Swapping side chains on a minibinder for a bacterial response regulator

The target was a response regulator from Hyphomicrobiales, containing a CheY-like receiver domain and a helix-turn-helix DNA-binding domain.

Target sequence: MMVGLTGRAPEVSLPRPDGAPTPVAEGSDMHLIIVDDHPLFRDALSSAVRLAFPAADVEEADGIESACAALSRGRSIDLTLLDLTMQGVNGFDGLIAIRTRFPRIPVLVVSGLDDPRIVREALSHGAAGFVPKAAGKPVLIRAITDVLNGAVFVPEGLSGPAEAPGRKAGKPPIAERIAELTPQQVRVLLMIRQGKLNKQIAHELGVGDSTVKAHVSEILRKLGVISRTQIVIETANLDYDNIMSTLPSN

The starting binder had 63 residues: GFAGLRRAVREAGNDPDLPMQAYMAIVRYHKRLLREGRATDRSYREFSSAVALALRYLIRAMQ

Folding the sequences together gives this model.
């Protein structure tokens, strides 16, 4: 029997044997946050979600700062619906920020952009799915349902064979790169993800500051990144990949 | 296989050493599959899933 990694596993047992999506929102205390700086679209999304999931608690945010504040309040949030095209937010910085700080909360991107490159990039930054704003209410509801049941939602036309865009031009999958770390380097990696400073890490490990700096340098090299922020971002995708791999697909 | 290793991770609970041992076993099993030419797309996905699970439990053990 497998327990889901989302913190809201459908059951202690394996996914439901009948193949149907788990009715997570029906009569439940499901909590969603909608992040979009367009008031009319945010209201439309909120209305659609409440109609489809009457028991859901729907919270709204008009930007990344207010979204992060809401997520920081310690309330259990089951799903974030995130717009990519908000004023003052460059590219995928909002998605990256939320995934970095709240790696256990799935993010479904809802965007007016539907370029396949944008979709792939969102998924590479750890989005649990992508829904074009033009796709309509039924598609949105299906995407929400799929993501809450642990699936990844990808628009029609992009669900072809799994691509490995980094195989020839970039880095191996993150789990492969982590596997090259020593056990002590794995412990340092996890402390970095917890936000601990080098001095805190040195104290907890009982080693000198220079030893921690050496471990951090090796982690950066083995992961193929250049900063501690990139460590957190790259390893956040592992939580997303685990969700995708351990839950039933439709 | 990976299913048994994932189970070992869950059974490690709050033990200070077992989650790391389970993680290392997951890595060794994957590397064995690679050496033997038995790795598949499925086994890569299962490896990624098992690593993520093990790291989650390892964080709990470090608290």
């Amino acid at each position: 029997m497998m327990v889901g990694l989302t913190g809201r596993a459908p059951e202690v047992s394996l996914p439901r044997p009948d193949g149907a999506p788990t009715p997570v929102a029906e009569g439940s205390d499901m909590h969603l946050i909608i992040v979009d700086d367009h008031p009319l679209f945010r209201d439309a999304l909120s209305s659609a979600v409440r109609l489809a999931f009457p028991a859901a608690d729907v919270e709204e945010a008009d930007g990344i700062e207010s979204a992060c504040a809401a997520l920081s309040r310690g309330r259990s949030i089951d799903l974030t619906l995130l717009d990519l095209t908000m004023q003052g937010v460059n590219g995928f910085d909002g998605l990256i920020a939320i995934r970095t700080r709240f790696p256990r909360i799935p993010v479904l991107v809802v965007s007016g952009l539907d370029d396949p490159r944008i979709v792939r990039e969102a998924l590479s930054h750890g989005a649990a799915g992508f829904v074009p704003k033009a796709a309509g209410k039924p598609v949105l509801i299906r995407a929400i349902t799929d993501v809450l049941n642990g699936a990844v939602f990808v628009p029609e036309g992009l669900s072809g064979p799994a691509e490995a865009p980094g195989r020839k031009a970039g880095k191996p999958p993150i789990a492969e790169r982590i596997a090259e770390l020593t056990p002590q380097q794995v412990r340092v990696l996890l402390m970095i993800r917890q936000g601990k400073l080098n001095k805190q890490i040195a104290h907890e490990l009982g080693v000198g500051d220079s030893t921690v700096k050496a471990h951090v340098s090796e982690i950066l090299r083995k992961l193929g990144v250049i900063s501690r922020t990139q460590i957190v971002i790259e390893t956040a995708n592992l939580d997303y990949d685990n969700i995708m791999s351990t839950l039933p697909s439709n | 296989g990976f299913a048994g290793l994932r189970r070992a991770v869950r059974e490690a609970g709050n033990d200070p050493d077992l989650p790391m041992q389970a993680y290392m076993a997951i890595v060794r099993y994957h590397k064995r599959l690679l050496r033997e030419g038995r790795a598949t797309d499925r086994s890569y996905r299962e490896f990624s899933s098992a690593v993520a699970l093990a790291l989650r439990y390892l964080i709990r053990a470090m608290q």

The site lay on target helices spanning roughly Ala175 to Gln194 and Leu238 to Thr246. It offered acidic Glu176 and Glu180 alongside hydrophobic Ile178, Val186 and Leu190, and the binder faced it with its second and third helices.

Each candidate carried several swaps in the binder and was compared with the incumbent, the best design up to that point. All structures and binding outcomes here were computed, and none was tested experimentally.

Candidate 1 combined p.Arg10Ile + p.Lys31Leu + p.Leu34Asp. In the binder, Lys31 had formed a salt bridge with target Glu180, Leu34 had grazed target Glu176, and Arg10 had no steady partner. With these swaps, the binder was predicted to bind far worse. No reliable pose emerged, but losing the bridge and placing an acid near Glu176 could both have hurt.

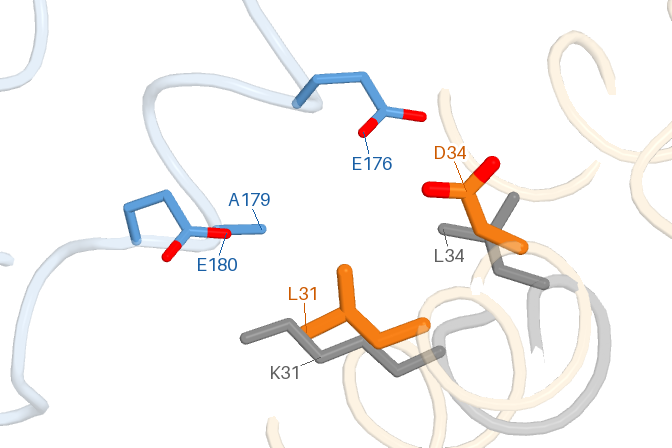
Binder swaps p.Lys31Leu + p.Leu34Asp beside target Glu176, Ala179 and Glu180, with old side chains in gray, new ones in orange and target residues in blue. Only one of the repeated predictions is pictured each time, with dashes for its possible hydrogen bonds; the text follows the consensus of the predictions, so the two can differ.

Candidate 2 carried p.His30Ile + p.Ser49Gly + p.Leu53Phe. Binder His30 had hydrogen-bonded to target Glu176, while Ser49 had rested against target Asn242, which Leu53 only brushed. Modeled binding moved sharply downward from the incumbent's. The binder could not be placed with confidence, so the missing hydrogen bond and a helix loosened by glycine remained only possible causes.

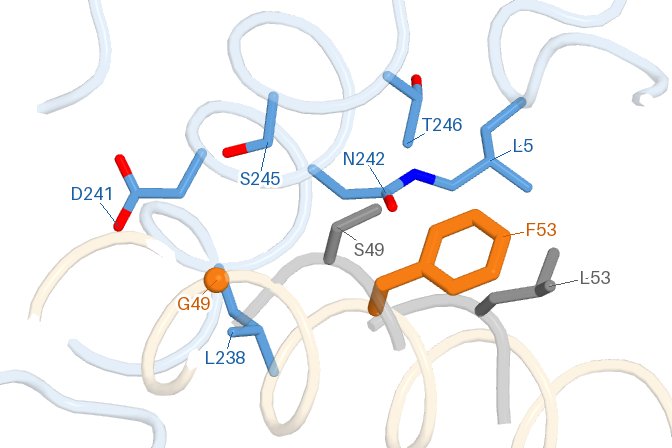
Binder swaps p.Leu53Phe + p.Ser49Gly near target Leu238, Asn242 and Ser245.

Candidate 3 introduced p.Arg10Trp + p.Tyr23Val + p.Leu53Met. Tyr23, on the binder's second helix, had hydrogen-bonded to the target's Ile178 backbone and leaned on its Val186. Leu53 had skimmed target Asn242, and Arg10 had no lasting contact. This binder was expected to stick far less tightly. Its pose was uncertain, though valine's lack of both reach and a hydroxyl suggested one explanation.

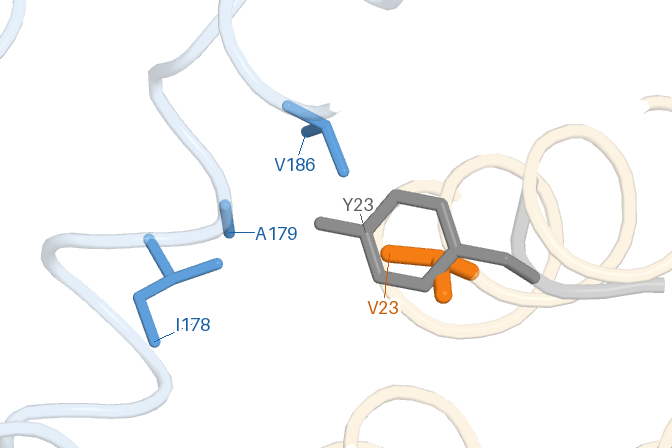
Binder swap p.Tyr23Val with target Ile178, Ala179 and Val186.

Candidate 4 paired p.Gly4Ala + p.Ile59Gly. Binder Gly4, on the first helix, had no regular partner, while Ile59, on the third, had packed against target Leu190. The pair was predicted to bind about as well as the starting design, which remained the incumbent. The pose shifted, Gly59 only grazed target Leu190 and Gln194, and binder His30 and Leu55 lost some packing. The isoleucine appeared dispensable.

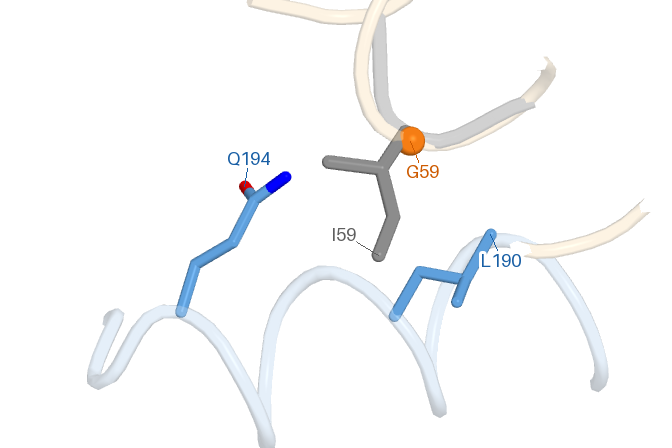
Binder swap p.Ile59Gly beside target Leu190 and Gln194.

Candidate 5 made the third-helix swaps p.Ala52Asn + p.Arg56Ile. Binder Ala52 had nestled against target Leu238 and Asn242, and Arg56 had no steady contact. Computed binding fell steeply. Asn52 kept the same neighbors and Ile56 brushed target Asn242, but the pose moved and binder His30 stopped packing against target Glu176. A larger, polar residue may have suited alanine's spot poorly, although the contacts did little to explain so large a drop.

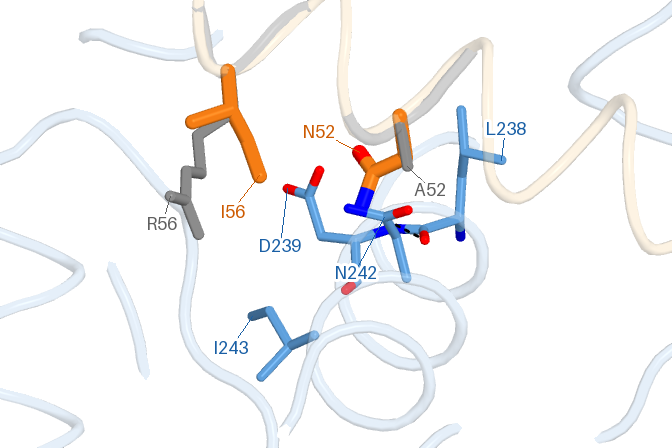
Binder swaps p.Ala52Asn + p.Arg56Ile near target Leu238, Asp239 and Asn242.

Candidate 6 brought p.Tyr23Ile + p.Ile59Tyr. Binder Tyr23 had engaged target Ile178 and Val186, and Ile59 had lain against target Leu190. The prediction was a far looser hold, with no dependable pose. Isoleucine could not supply tyrosine's hydrogen bond, a plausible cause shared with candidate 3, though added bulk at binder position 59 may also have mattered.

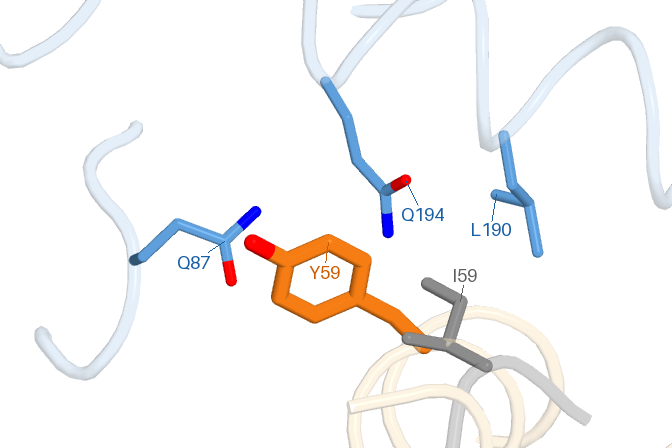
Binder swap p.Ile59Tyr with target Gln87, Leu190 and Gln194.

Candidate 7 joined p.Tyr44Arg + p.Ile59Gly. Toward opposite ends of the binder's third helix, Tyr44 had rested on target Glu176 and Ile59 on target Leu190. With both swaps, the binder was predicted to bind better, and it became the incumbent. In a shifted pose, Arg44 formed a salt bridge with Glu176, while binder His30 lost its hydrogen bond there and binder Leu55 left Leu190. Since p.Ile59Gly had been part of a neutral pair earlier, the new charge pairing was the likelier source of the gain, though it was never tested alone.

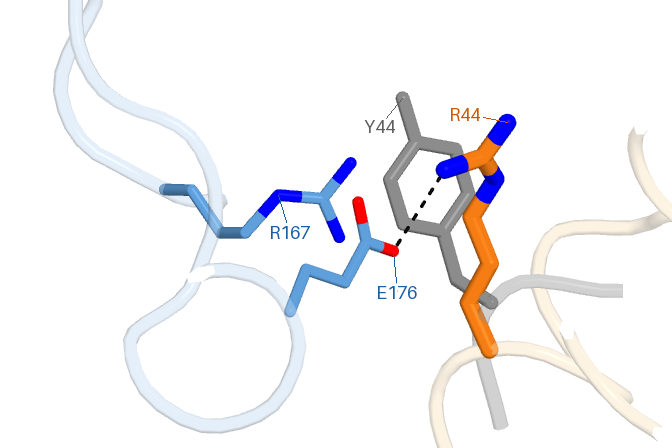
Binder swap p.Tyr44Arg near target Arg167 and Glu176.

Candidate 8 added p.Tyr23Arg + p.Arg56Lys + p.Leu58Tyr to that incumbent. Binder Tyr23 and Arg56 had hydrogen-bonded to the target backbone at Ile178 and Val89 respectively, and Leu58 had touched target Leu190. Modeled binding dropped a long way. Arg23 bonded to the target backbone at Ile178, Ala179 and Leu181, and Tyr58 reached target Arg187 as well as Leu190. However, Lys56 held nothing steadily, and binder Met20, Met24 and Met62 all lost packing. The added hydrogen bonds apparently could not repay those losses.

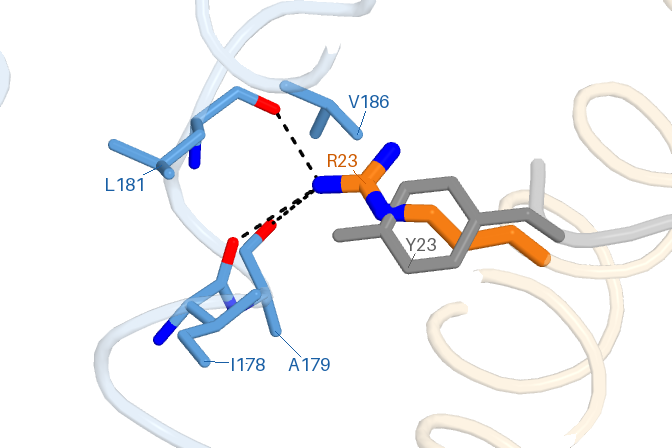
Binder swap p.Tyr23Arg among target Ile178, Ala179, Leu181 and Val186.

Candidate 9 tried p.Arg44Glu + p.Ser49Gly + p.Arg60Lys. Binder Arg44 had paired with target Glu176, while Ser49 and Arg60 had no stable partners in the incumbent. This binder was expected to stick less tightly. Glu44 now sat close to the like-charged Glu176, and Gly49 lightly touched the target around Asn242. Repulsion in place of attraction probably outweighed the hydrogen bonds gained by binder His30 and Gly59.

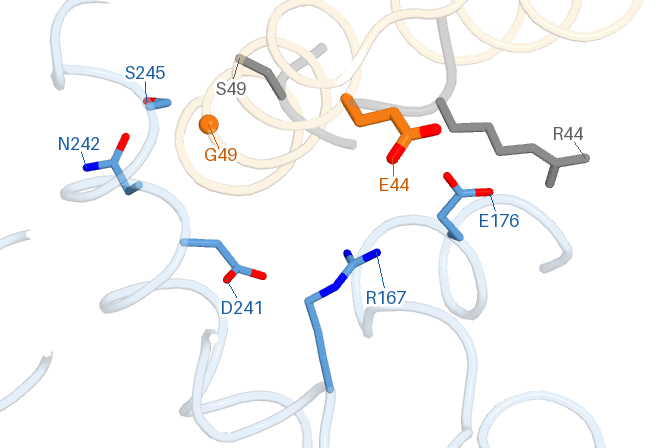
Binder swaps p.Ser49Gly + p.Arg44Glu with target Glu176, Asp241, Asn242 and Ser245.

Candidate 10 combined p.Pro19Gln + p.Met24Gln + p.Asp41Pro. Of these binder residues, only Met24 had a steady contact, against target Pro183. The binder was predicted to bind better, and all three swaps were carried forward. Gln24 merely skimmed Pro183, and Gln19 and Pro41 found no partner. Elsewhere, binder Leu55 regained target Leu190, and the Gly59 backbone hydrogen-bonded to target Gln194. Removing one helix proline and adding another may have adjusted how the helices sat, but no single swap could be credited.

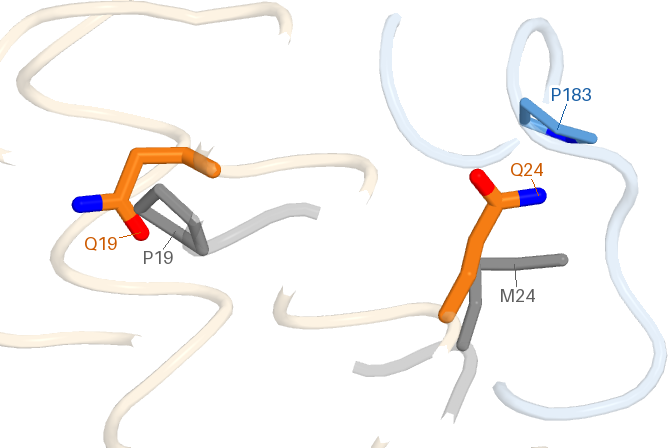
Binder swaps p.Met24Gln + p.Pro19Gln near target Pro183.

Candidate 11 applied p.Arg45Met + p.Leu55Trp to the new incumbent. Binder Arg45 had packed against target Ser245 and bonded to its backbone, while Leu55 had sat against target Ile178 and Leu190. Computed binding moved far downward. Met45 lost Ser245, whereas Trp55 kept leucine's neighbors and also reached target Val186, Leu189, Arg193, Thr235 and Leu238. Touching more need not mean fitting better, and the ring may have been too bulky.

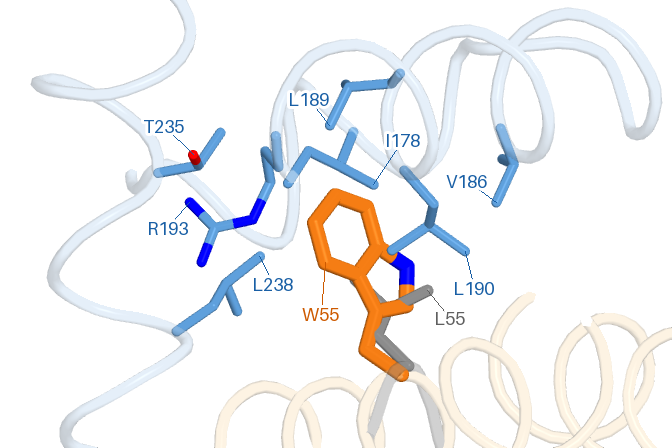
Binder swap p.Leu55Trp among target Ile178, Val186, Leu190 and Leu238.

Candidate 12 carried p.Arg7Glu + p.Lys31Arg + p.Ala39Ser. Binder Lys31 had bridged to target Glu180 and bonded to the target's Ala179 backbone. Arg7 and the loop residue Ala39 had no regular contacts. The binder was expected to stick much as before, so the incumbent stayed. Arg31 kept the backbone bond without the salt bridge, suggesting that this bridge was not essential.

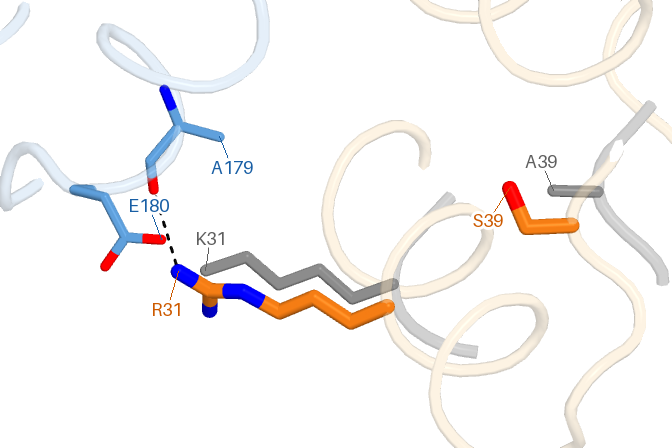
Binder swaps p.Lys31Arg + p.Ala39Ser with target Ala179 and Glu180.

Candidate 13 introduced p.Tyr23His + p.Ser48Tyr + p.Gly59Glu. Binder Tyr23 had held target Ile178 and Val186, Ser48 had brushed target Ala175, Leu238 and Asn242, and the Gly59 backbone had bonded to target Gln194. With these swaps, predicted binding was worse. The pose shifted, Tyr48 packed against target Pro173, Ala175 and Glu176, and Glu59 gained a salt bridge with target Arg193. His23, however, hardly reached tyrosine's old partners, a loss that may have outweighed the gains.

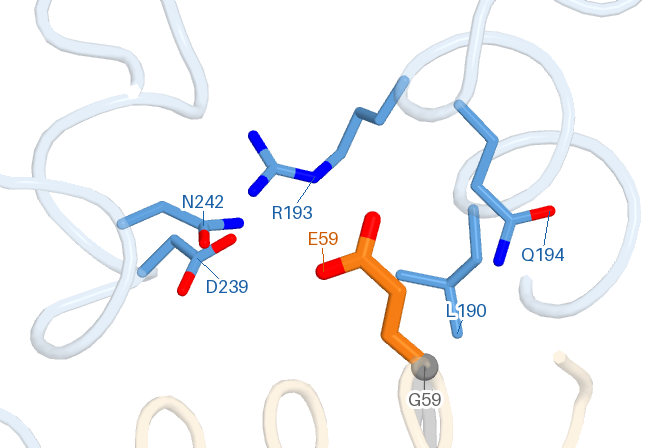
Binder swap p.Gly59Glu beside target Leu190, Arg193 and Gln194.

Candidate 14 paired p.Phe47Arg + p.Gln63Ser. Binder Phe47 had lain across target Ala175 and Glu176, and the terminal Gln63 had just touched target Gln194. Modeled binding fell far below the incumbent's, and no trustworthy pose was found. Losing the aromatic packing seemed the likelier cause, even with an acidic neighbor available to the arginine.

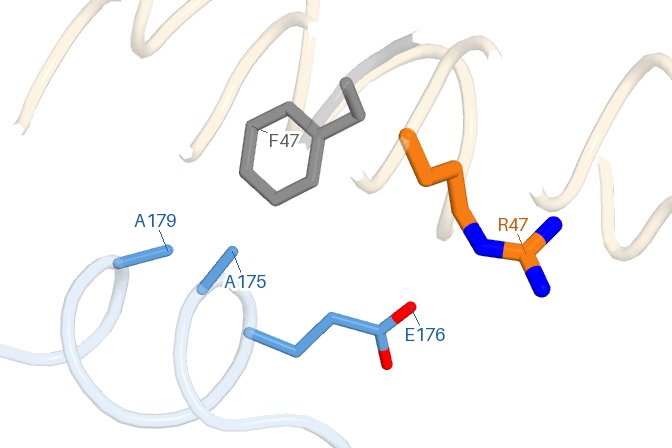
Binder swap p.Phe47Arg near target Ala175, Glu176 and Ala179.

Candidate 15 brought p.Ser48Glu + p.Leu55Glu. Binder Ser48 had made only glancing contacts, while Leu55 had pressed against target Ile178 and Leu190. This binder was expected to stick much less tightly. It had no convincing pose to inspect, but burying a charge among hydrophobic side chains would probably have been costly.

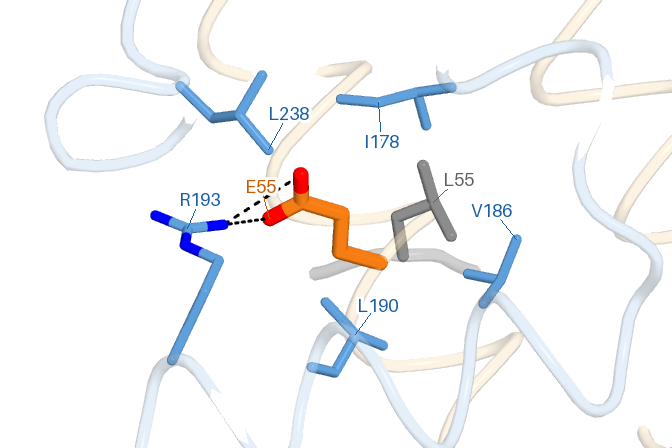
Binder swap p.Leu55Glu among target Ile178, Val186, Leu190 and Arg193.

Candidate 16 joined p.Pro16Val + p.Arg45Glu. Binder Pro16 had no steady partner, and Arg45 had both touched and hydrogen-bonded to target Ser245. The binder was predicted to bind about the same, and neither swap was kept. Neither new residue held the target, and binder Leu55 slipped off target Leu190. The Ser245 contact thus looked expendable, which pointed to tryptophan as the likelier problem in candidate 11.

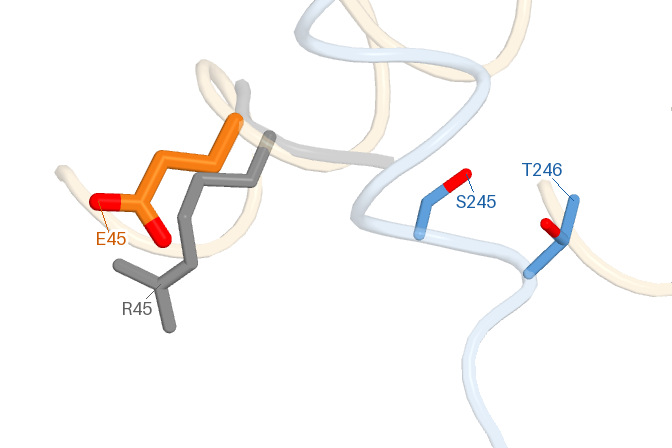
Binder swap p.Arg45Glu beside target Ser245 and Thr246.

The best design overall was candidate 10, which differed from the start by p.Pro19Gln + p.Met24Gln + p.Asp41Pro + p.Tyr44Arg + p.Ile59Gly. It was predicted to bind far better than the starting binder, with a confidently modeled interface.

Final sequence: GFAGLRRAVREAGNDPDLQMQAYQAIVRYHKRLLREGRATPRSRREFSSAVALALRYLGRAMQ

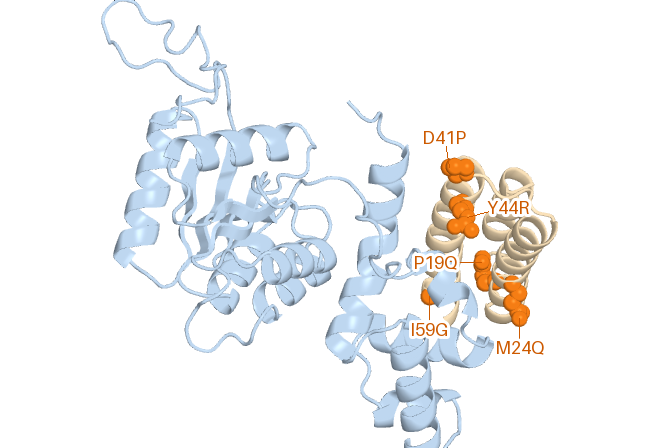
The whole final complex, with the target in pale blue, the binder in pale orange and side chains that differ from the start as orange spheres.

For this target, the predictions favored a well-fitted hydrophobic face on the binder's second and third helices. Binder Met20 and Val27 covered the target between Ala179 and Arg187, Phe47 and Val51 met target Ala175, and a small Ala52 met target Leu238. Binder Leu55, Leu58 and Met62 gathered around target Leu190. Several of these positions were never varied, so their importance rested on the modeled contacts alone.

Among polar contacts, the predictions favored tyrosine at binder position 23, bonding to the target's Ile178 backbone, and a positive side chain at 44, facing target Glu176. Glycine sufficed at binder position 59, lysine or arginine served at 31, and 45 tolerated a charge reversal. They disfavored candidates that replaced binder Tyr23 or Phe47, put an acid at 44, enlarged 52 to asparagine, or placed a charge or a bulky ring at 55, although each of those swaps was only seen alongside others.